# Binder design against molybdenum cofactor guanylyltransferase: worked questions

The target is molybdenum cofactor guanylyltransferase from Nocardioides, possibly one domain of it.

Target: MPTPTTGPNGPRLAAVVLAGGTGERLGGVDKAALVLDGSTLLERALAAVRDADEVLVVGPAAAPRPPTSRPVTWTHEQPPGGGPAAGLLAGVDALAGRPDLVVVLAVDMPRVSHRTVRRLVAGVDAADGAVLVDADGRRQTLAAVYRWQSLQDARPADPAAEHGLPVRRLVARLRLHEVPVVGDEAHDVDTWDDLGPGSRANPSAPPFNDLM

Starting binder: GDDDESDEEKKKRVIMAIKLMLHQIESVVARLKPSPKKDKLIKEFKKEFGDVLKRMPGMSLKEQEKALYKLGQKHLNKLLRLKIEQAAEAAAAQ

Predicted complex (target, then binder):
Amino acid sequence: MPTPTTGPNGPRLAAVVLAGGTGERLGGVDKAALVLDGSTLLERALAAVRDADEVLVVGPAAAPRPPTSRPVTWTHEQPPGGGPAAGLLAGVDALAGRPDLVVVLAVDMPRVSHRTVRRLVAGVDAADGAVLVDADGRRQTLAAVYRWQSLQDARPADPAAEHGLPVRRLVARLRLHEVPVVGDEAHDVDTWDDLGPGSRANPSAPPFNDLM
Amino acid sequence: GDDDESDEEKKKRVIMAIKLMLHQIESVVARLKPSPKKDKLIKEFKKEFGDVLKRMPGMSLKEQEKALYKLGQKHLNKLLRLKIEQAAEAAAAQ
């Protein structure tokens, strides 16, 4: 089945990377700036979405921000603390172009890769999007690709209702193809244990004691 | 007592924050090529970390976490910029 094409070079792709909200920290460190195996979680997410023509990073308005190896535009939801759906939609609103597809990726799934994103893009087909499904059968709505128009059509009529909206409710009426994880792709970084040696998020990290 | 456990929990959180910061810095340093700029950045970090450690006994838990956050972010960003520079130099040489 050929990949749907909206122009001579295939669908136009943009990315919205959710870098965490105000106060989203682990051990006093912003999640996007956490370093795993020598790269920030943000940089790993940027590598996963390298096919995107434009990348919006949604995170706190305050500096400092980790450096990136490619150009990105930073934005945030207003008012702050609106949650991931408000952040996602703020990112969509900040896009300079009108893409066919939007990759949505939270930084706390550092094993989501370029291959993962390519499978998601291919998985959209004729649906409204494609979503990664973990081994427990859970849809990862922040490891997904959505048609730009389908996201716009799904928005609440009142923009104030975007604040506090769960992403699963935003996308509840979208037809989403499910793309099964390969290995530990959906493993996330939520606790100190997720950063330790031998964790699924950081299997190659040196033991903490070696740093002292 | 509860007060004793709270103090020990505070110490554990600060120790974990230091360990995480050092782990992250070492992880980036391990990927950097040798250079005088790398050596200078490591020396700057060690000096400023020592200065923060000297000040921490006079700080509240919240102040200690904020100081460690600022220290870590400052020096990680400097090291990450060097990593990006070295990667760009390597790509240009190919």

Every structure and every outcome here is computed, not measured: models generated the interfaces, and the effects on binding were predicted by scoring them.

## Helix 1 near Leu195, helix 3 near Thr40

Trial 1. His23, on the binder's helix 1, packs against the target's Ala205 and Phe208. Which better describes the His23 to Gln variant: a stronger binder than the starting design, or a weaker one?

Prediction: a stronger binder. Gln23 makes only light contact with Leu195, Gly196, Pro197 and Ala205, so the contacts do not explain the gain. The edit is kept, and the working design, meaning the best so far, now carries Gln23.

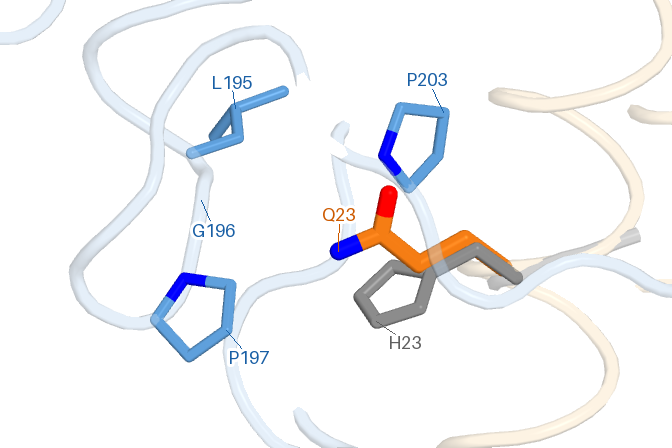
His23 to Gln, with the old side chain in gray, the new one in orange and target residues, including Leu195 and Pro197, in blue. These views use one predicted model apiece and draw its polar contacts as dashes; the description keeps to bonds found in a majority of the models.

Trial 2. Leu80, on the binder's helix 3, packs against the target's Thr40 and Pro67. Would you be able to tell whether Leu80 to Tyr damages the interface?

Prediction: yes, binding likely suffers badly. Tyr80 touches Ser39, Thr40, Glu43 and Pro67, yet two hydrogen bonds disappear elsewhere: binder Ser27 to the backbone of Gly38, and binder Lys83 to Ser39. Perhaps the larger, partly polar side chain fits this spot poorly. Leu80 stays.

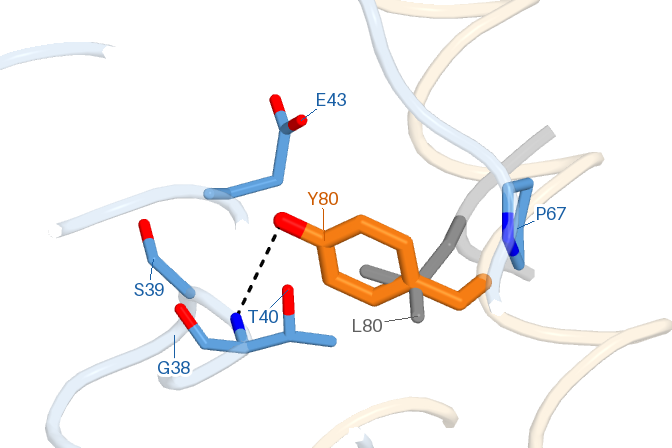
Leu80 to Tyr, drawn with target residues Ser39, Thr40, Glu43 and Pro67.

Trial 3. Gln23 of the working design rests lightly on the target's Leu195, Gly196, Pro197 and Ala205. Statement: Gln23 to Trp would impair recognition of the target. True?

Prediction: true, recognition would be severely impaired. The model gives Trp23 no trustworthy placement, so no new contacts can be read. One inference is that so bulky a side chain is hard to accommodate here. Gln23 stays.

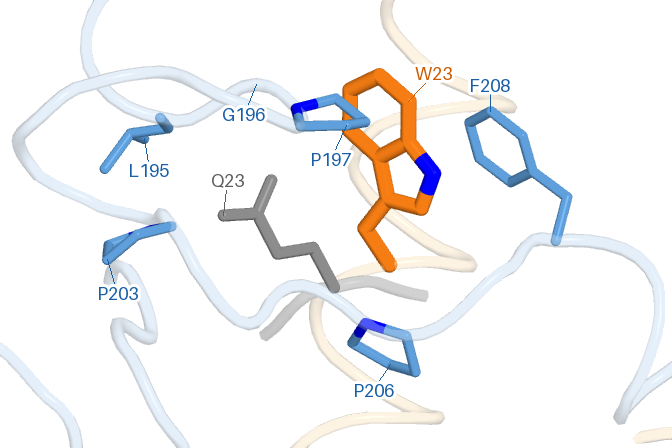
Gln23 to Trp, drawn with target residues including Leu195, Pro197 and Phe208.

## Leu20 and Trp192

Trial 4. Leu20, on helix 1, packs against the target's Trp192. Which better describes the Leu20 to Glu variant: a stronger binder than the working design, or a weaker one?

Prediction: a much weaker one. Glu20 still touches Trp192, but its negative charge now lies close to the target's Asp193, also negative. Repulsion between the two, and the loss of a greasy side chain, probably contribute. Leu20 stays.

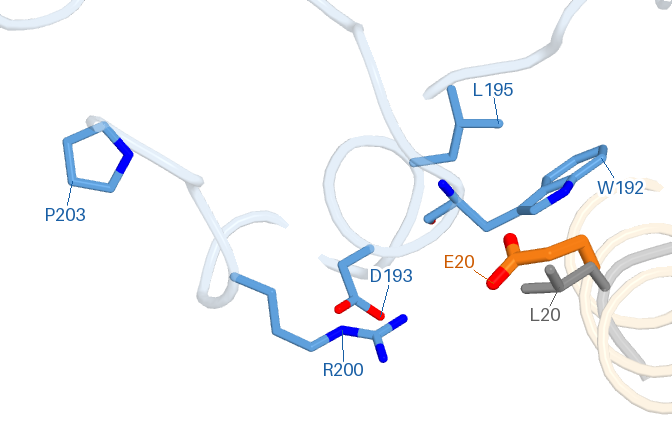
Leu20 to Glu, drawn with target residues including Trp192 and Asp193.

Trial 5. The same Leu20, on Trp192, is edited again. Would Leu20 to Pro damage the interface between binder and target?

Prediction: yes, binding likely suffers badly. Pro20 still meets Trp192, but the whole pose shifts. Binder Ile15, Met21 and Ile25 pick up Met212, Val29 and Phe208 respectively, while Ser27 loses its hydrogen bond to the backbone of Gly38 and Val28 leaves Val35 and Gly38. Proline commonly disrupts helices, which may be the cause. Leu20 stays.

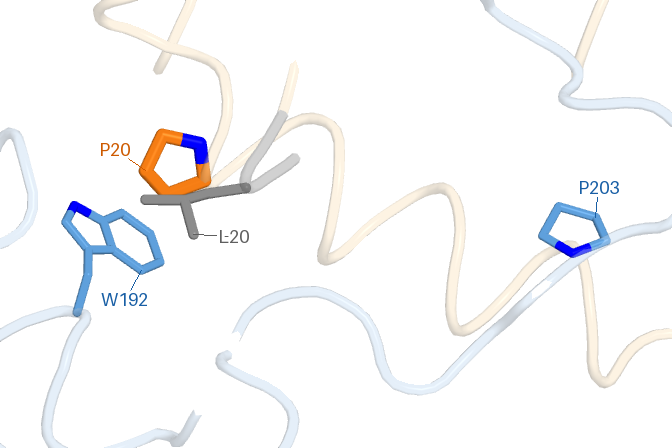
Leu20 to Pro, drawn with target residues Trp192 and Pro203.

## Both helices at once

Trial 6. Three edits arrive together: Gln23 to Trp, Leu80 to Gln and Ile84 to Thr. Gln23 has its light contacts around Leu195; on helix 3, Leu80 packs on Thr40 and Pro67, and Ile84 on Pro67, Thr68 and Ser69. Statement: this trio would impair recognition of the target. True?

Prediction: true, and severely. None of the three new side chains is placed reliably. Trp23 alone was already predicted to be much weaker, and exchanging two greasy side chains for polar ones may add to the harm, but the trial cannot divide the blame. All three edits are dropped.

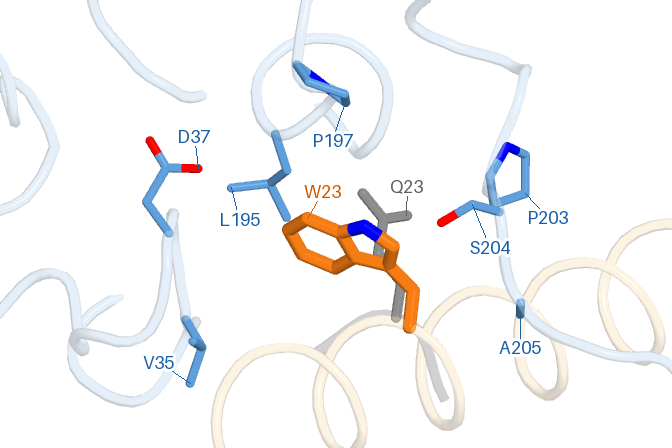
Gln23 to Trp from the triple variant, laid onto the earlier design's pose, with target residues including Val35, Leu195 and Pro197.

## The proline stretch, Pro64 to Pro67

Trial 7. Asn77, on helix 3, touches the target's Pro67. Which better describes the Asn77 to Phe variant: a stronger binder than the working design, or a weaker one?

Prediction: a stronger binder. Phe77 reaches Ala33, Pro64, Arg65, Pro66 and Pro67. A broad aromatic ring likely suits this proline-rich surface better than a small polar side chain. The working design now carries Gln23 and Phe77.

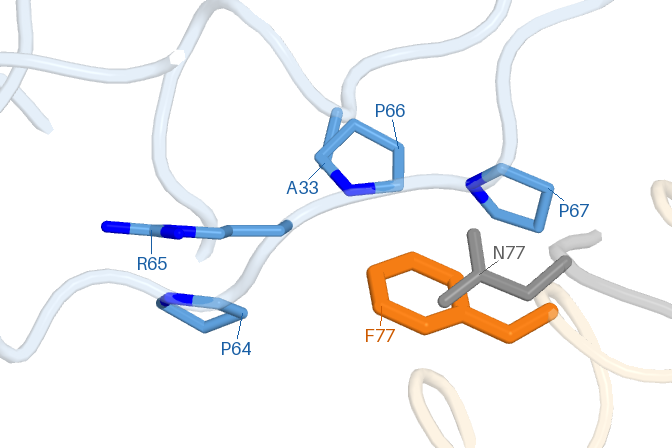
Asn77 to Phe, drawn with target residues Ala33, Pro64, Arg65, Pro66 and Pro67.

Trial 8. With Phe77 as a neighbour, Leu80 still packs on Thr40 and Pro67. Would Leu80 to Tyr damage the interface in this new setting?

Prediction: yes, binding likely suffers badly. Tyr80 meets Ser39, Thr40 and Glu43 but gives up Pro67. As before, a larger side chain with a polar end seems a poor replacement for leucine. Leu80 stays.

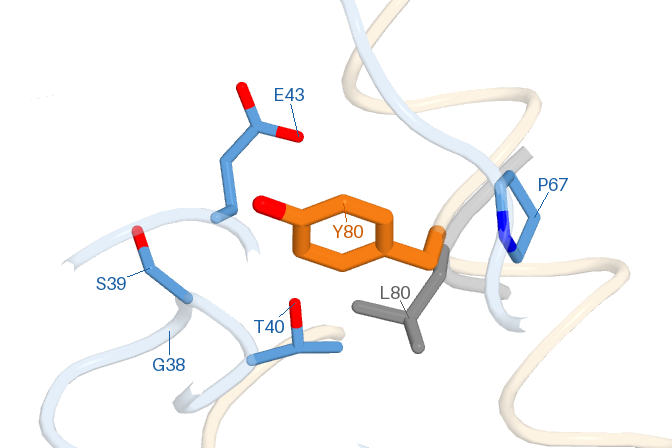
Leu80 to Tyr in the design with Phe77, drawn with target residues including Thr40, Glu43 and Pro67.

## Around Val35, Met212 and Asp37

Trial 9. Gln24, on helix 1, packs on the target's Leu34 and Val35, and its side chain hydrogen-bonds to the backbone of Val35. Statement: Gln24 to Asn would impair recognition of the target. True?

Prediction: not true; recognition stays about steady. Asn24 keeps the hydrogen bond and the Val35 contact but lets go of Leu34. Nearby, binder Tyr69 trades a hydrogen bond to the backbone of Gly28 for one to Asp30. The two side chains carry the same amide group, which may be why little changes. Gln24 stays for now.

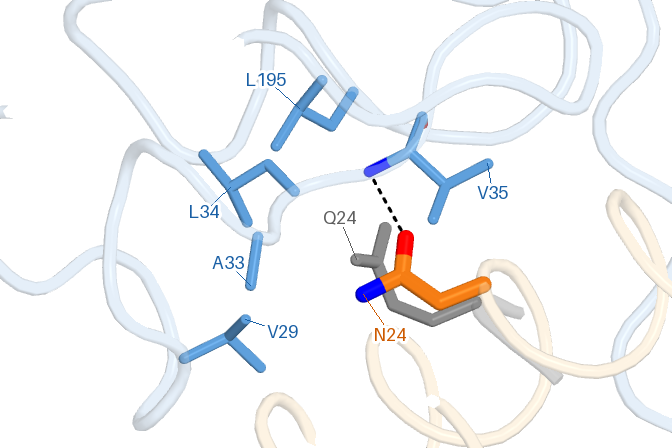
Gln24 to Asn, drawn with target residues including Leu34 and Val35.

Trial 10. Phe49, on helix 2, packs on the target's Met212. Which better describes the Phe49 to Gln variant: a stronger binder than the working design, or a weaker one?

Prediction: neither; it binds about equivalently. Gln49 holds no lasting contact with the target, which suggests that the Met212 contact contributes little. Phe49 stays.

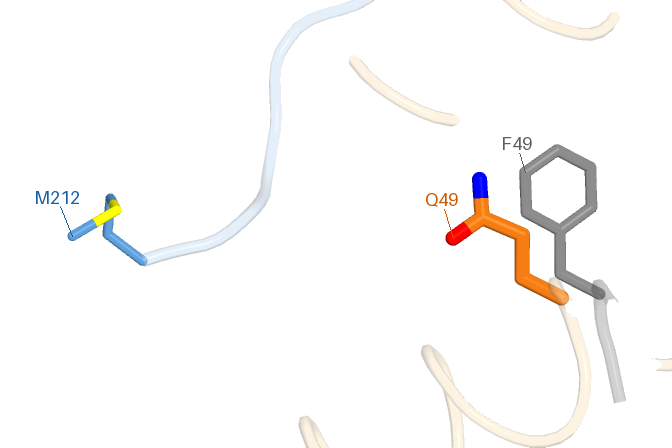
Phe49 to Gln, drawn with target residue Met212.

Trial 11. Leu76, on helix 3, packs on the target's Val35. Would Leu76 to Phe damage the interface?

Prediction: yes, binding likely suffers badly. Phe76 finds no stable partner on the target. Also gone are the hydrogen bonds from Gln23 to the backbone of Leu195 and from Tyr69 to the backbone of Gly28, plus Phe49's contact with Met212. The ring may simply be too large for leucine's place. Leu76 stays.

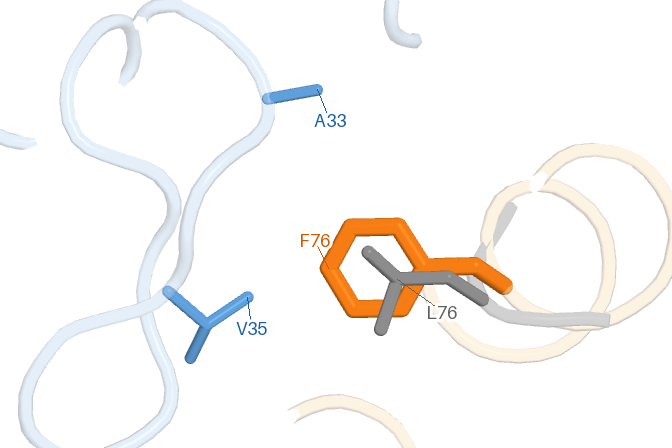
Leu76 to Phe, drawn with target residues Ala33 and Val35.

Trial 12. Three edits again: Lys19 to Leu, Glu65 to Asn and Leu80 to Tyr. Lys19, on helix 1, packs on the target's Phe208; Glu65, on helix 3, has no steady target contact; Leu80 packs on Thr40 and Pro67. Statement: together they would impair recognition. True?

Prediction: true, recognition would be impaired. Leu19 and Asn65 hold no steady contact, and Tyr80 again takes Ser39, Thr40 and Glu43 without Pro67. Gln23 and Tyr69 lose their hydrogen bonds to the backbones of Leu195 and Gly28. Tyr80 is a plausible culprit, given its earlier results, but the trio does not isolate it. None is kept.

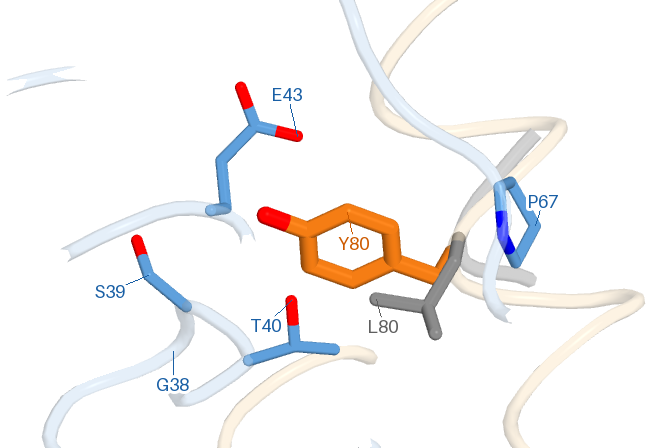
Leu80 to Tyr from the triple variant, drawn with target residues including Ser39, Thr40 and Glu43.

Trial 13. Arg31, on helix 1, packs on the target's Asp37 and Gly38, and its side chain hydrogen-bonds to the backbone of Asp37. Which better describes the Arg31 to Tyr variant: a stronger binder than the working design, or a weaker one?

Prediction: neither; it binds about equivalently. Tyr31 keeps both packing contacts without the hydrogen bond, and Phe49 loses Met212. Retained packing may offset the lost bond. Arg31 stays.

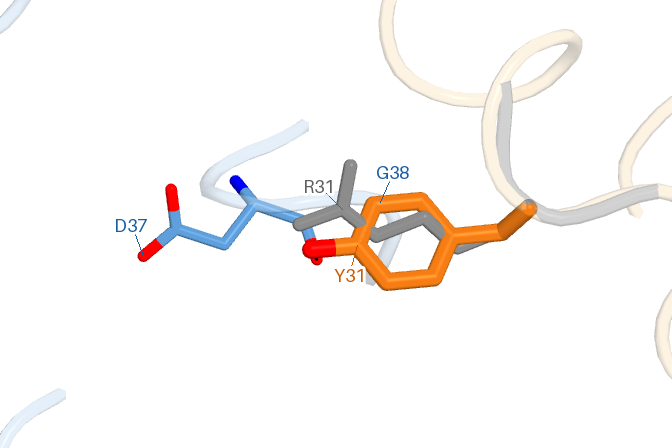
Arg31 to Tyr, with the old binder laid onto the new pose and target residues Asp37 and Gly38.

## Helix 1 and helix 3 along the loops

Trial 14. The edits are Gln23 to His, Gln24 to Asn and Gln73 to Tyr. Gln23's side chain hydrogen-bonds to the backbone of Leu195; Gln24 bonds to the backbone of Val35 and packs on Leu34 and Val35; Gln73, on helix 3, packs on Pro64. Would this trio damage the interface?

Prediction: no, it likely benefits binding. His23 and Asn24 both hydrogen-bond to the backbone of Val35, Tyr73 covers Ala33 and Pro64, and Lys19 gains Trp192. Against that, Ser27 loses its bond to Gly38 and Tyr69 its contacts with Gly28. Tyr73's aromatic ring may help beside proline, but credit cannot be divided; Asn24 alone made little difference. The working design now carries His23, Asn24, Tyr73 and Phe77.

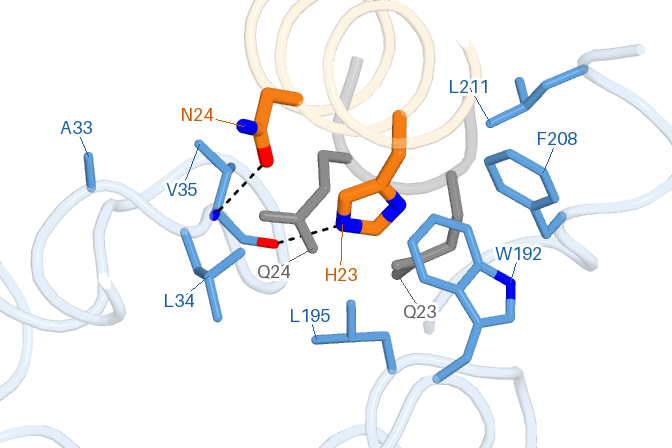
Gln23 to His and Gln24 to Asn, drawn with target residues including Leu34, Val35 and Trp192.

Trial 15. The edits are His23 to Tyr, Val28 to Asn and Phe77 to Tyr. His23 hydrogen-bonds to the backbone of Val35, Val28 on helix 1 packs on Val35, and Phe77 spans Pro64 to Pro67. Statement: this trio would impair recognition of the target. True?

Prediction: true, and severely. No new side chain is placed with confidence. Putting polar asparagine where valine meets Val35 may hurt, but no single edit can be blamed. All three are dropped.

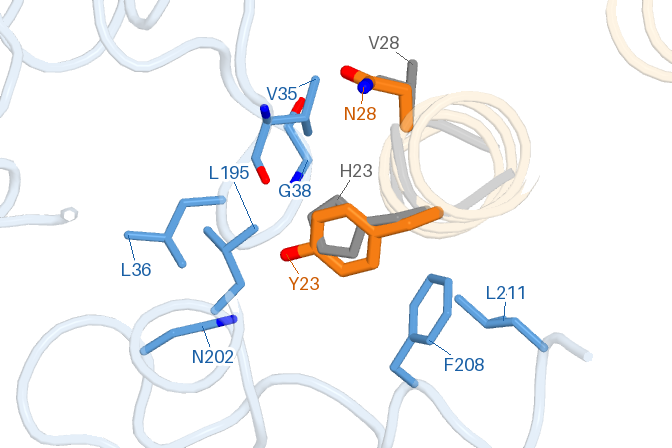
His23 to Tyr and Val28 to Asn, laid onto the earlier design's pose, with target residues including Val35, Gly38 and Leu195.

Trial 16. Ile84, on helix 3, packs on the target's Pro67, Thr68 and Ser69. Which better describes the Ile84 to Thr variant: a stronger binder than the working design, or a weaker one?

Prediction: a weaker one. Thr84 keeps no steady contact, and Leu20 loses Leu34, though Tyr69 gains a hydrogen bond to the backbone of Gly27. Threonine is smaller and more polar, so it probably covers this patch less well. Ile84 stays.

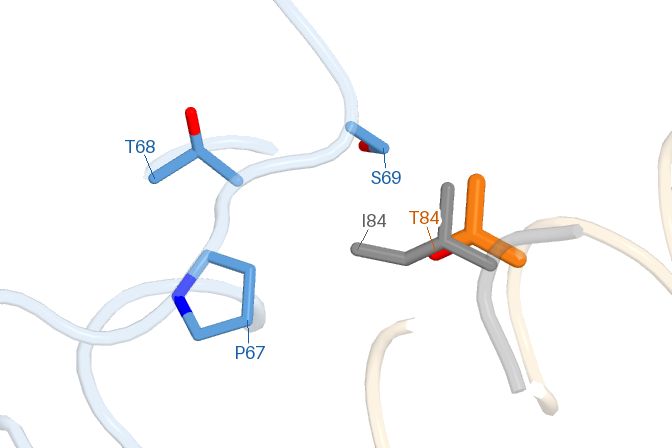
Ile84 to Thr, drawn with target residues Pro67, Thr68 and Ser69.

Trial 17. Asn24 hydrogen-bonds through its side chain to the backbone of Val35 and packs on that residue. Would Asn24 to Ile damage the interface?

Prediction: yes, binding likely suffers badly. Ile24 still packs on Val35 but cannot make the side-chain hydrogen bond, a likely part of the cost. His23 loses its own bond to Val35, Lys19 leaves Trp192, and Leu20 swaps Leu34 for Gly27. Tyr69 gains contacts at Gly27 and Gly28. Asn24 stays.

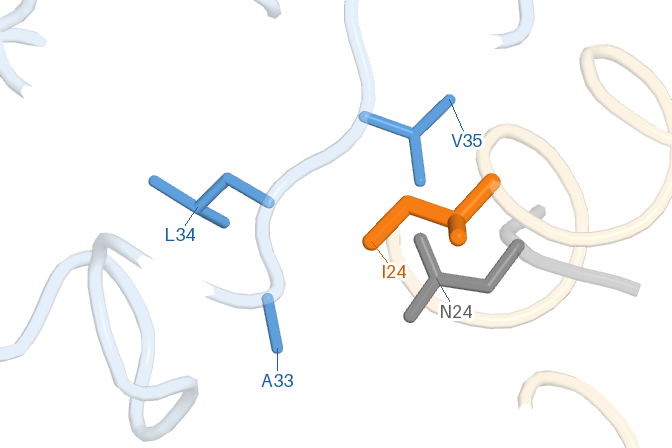
Asn24 to Ile, drawn with target residues Ala33, Leu34 and Val35.

## The best design and what this target wants

The best design is the one reached in trial 14, predicted to bind far better than the start. It differs from the start by Asn24, Tyr73 and Phe77; position 23 is histidine once more.

Final binder: GDDDESDEEKKKRVIMAIKLMLHNIESVVARLKPSPKKDKLIKEFKKEFGDVLKRMPGMSLKEQEKALYKLGYKHLFKLLRLKIEQAAEAAAAQ

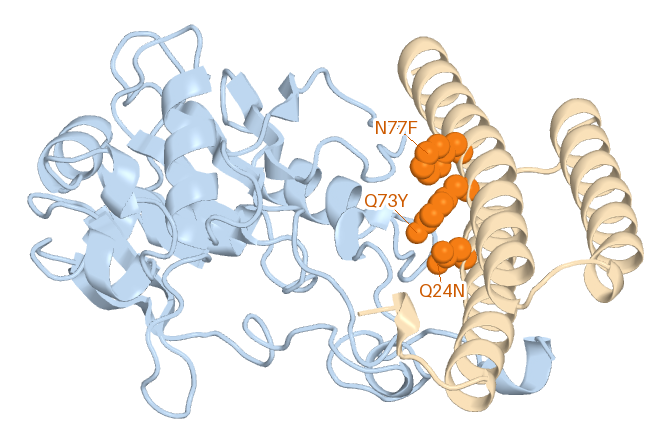
The whole final complex, with the target in pale blue, the binder in pale orange and the side chains that differ from the start as orange spheres.

The predictions favor a binder that lays two helices along the target's loops. On helix 3, they favor a broad aromatic at position 77 over the prolines, leucine at 76 and 80, and isoleucine at 84. Phenylalanine at 76, tyrosine at 80 and threonine at 84 are best avoided. Tyrosine at 73 looks promising beside Pro64, though it was tried only in company.

On helix 1, position 20 wants a greasy side chain against Trp192, without negative charge near Asp193 and without proline. Position 24 wants an amide, asparagine or glutamine, that can bond to the backbone of Val35; isoleucine is predicted to cost much. Position 23 accepts glutamine or histidine, with the preference apparently depending on its neighbours, while tryptophan is predicted to do badly. Valine at 28 seems worth keeping, although its replacement was never tested alone.

Some positions look forgiving: 31 takes arginine or tyrosine, and 49 phenylalanine or glutamine, with little predicted change. More contacts are no guarantee either: Tyr80 first gained some and was still predicted to be much weaker.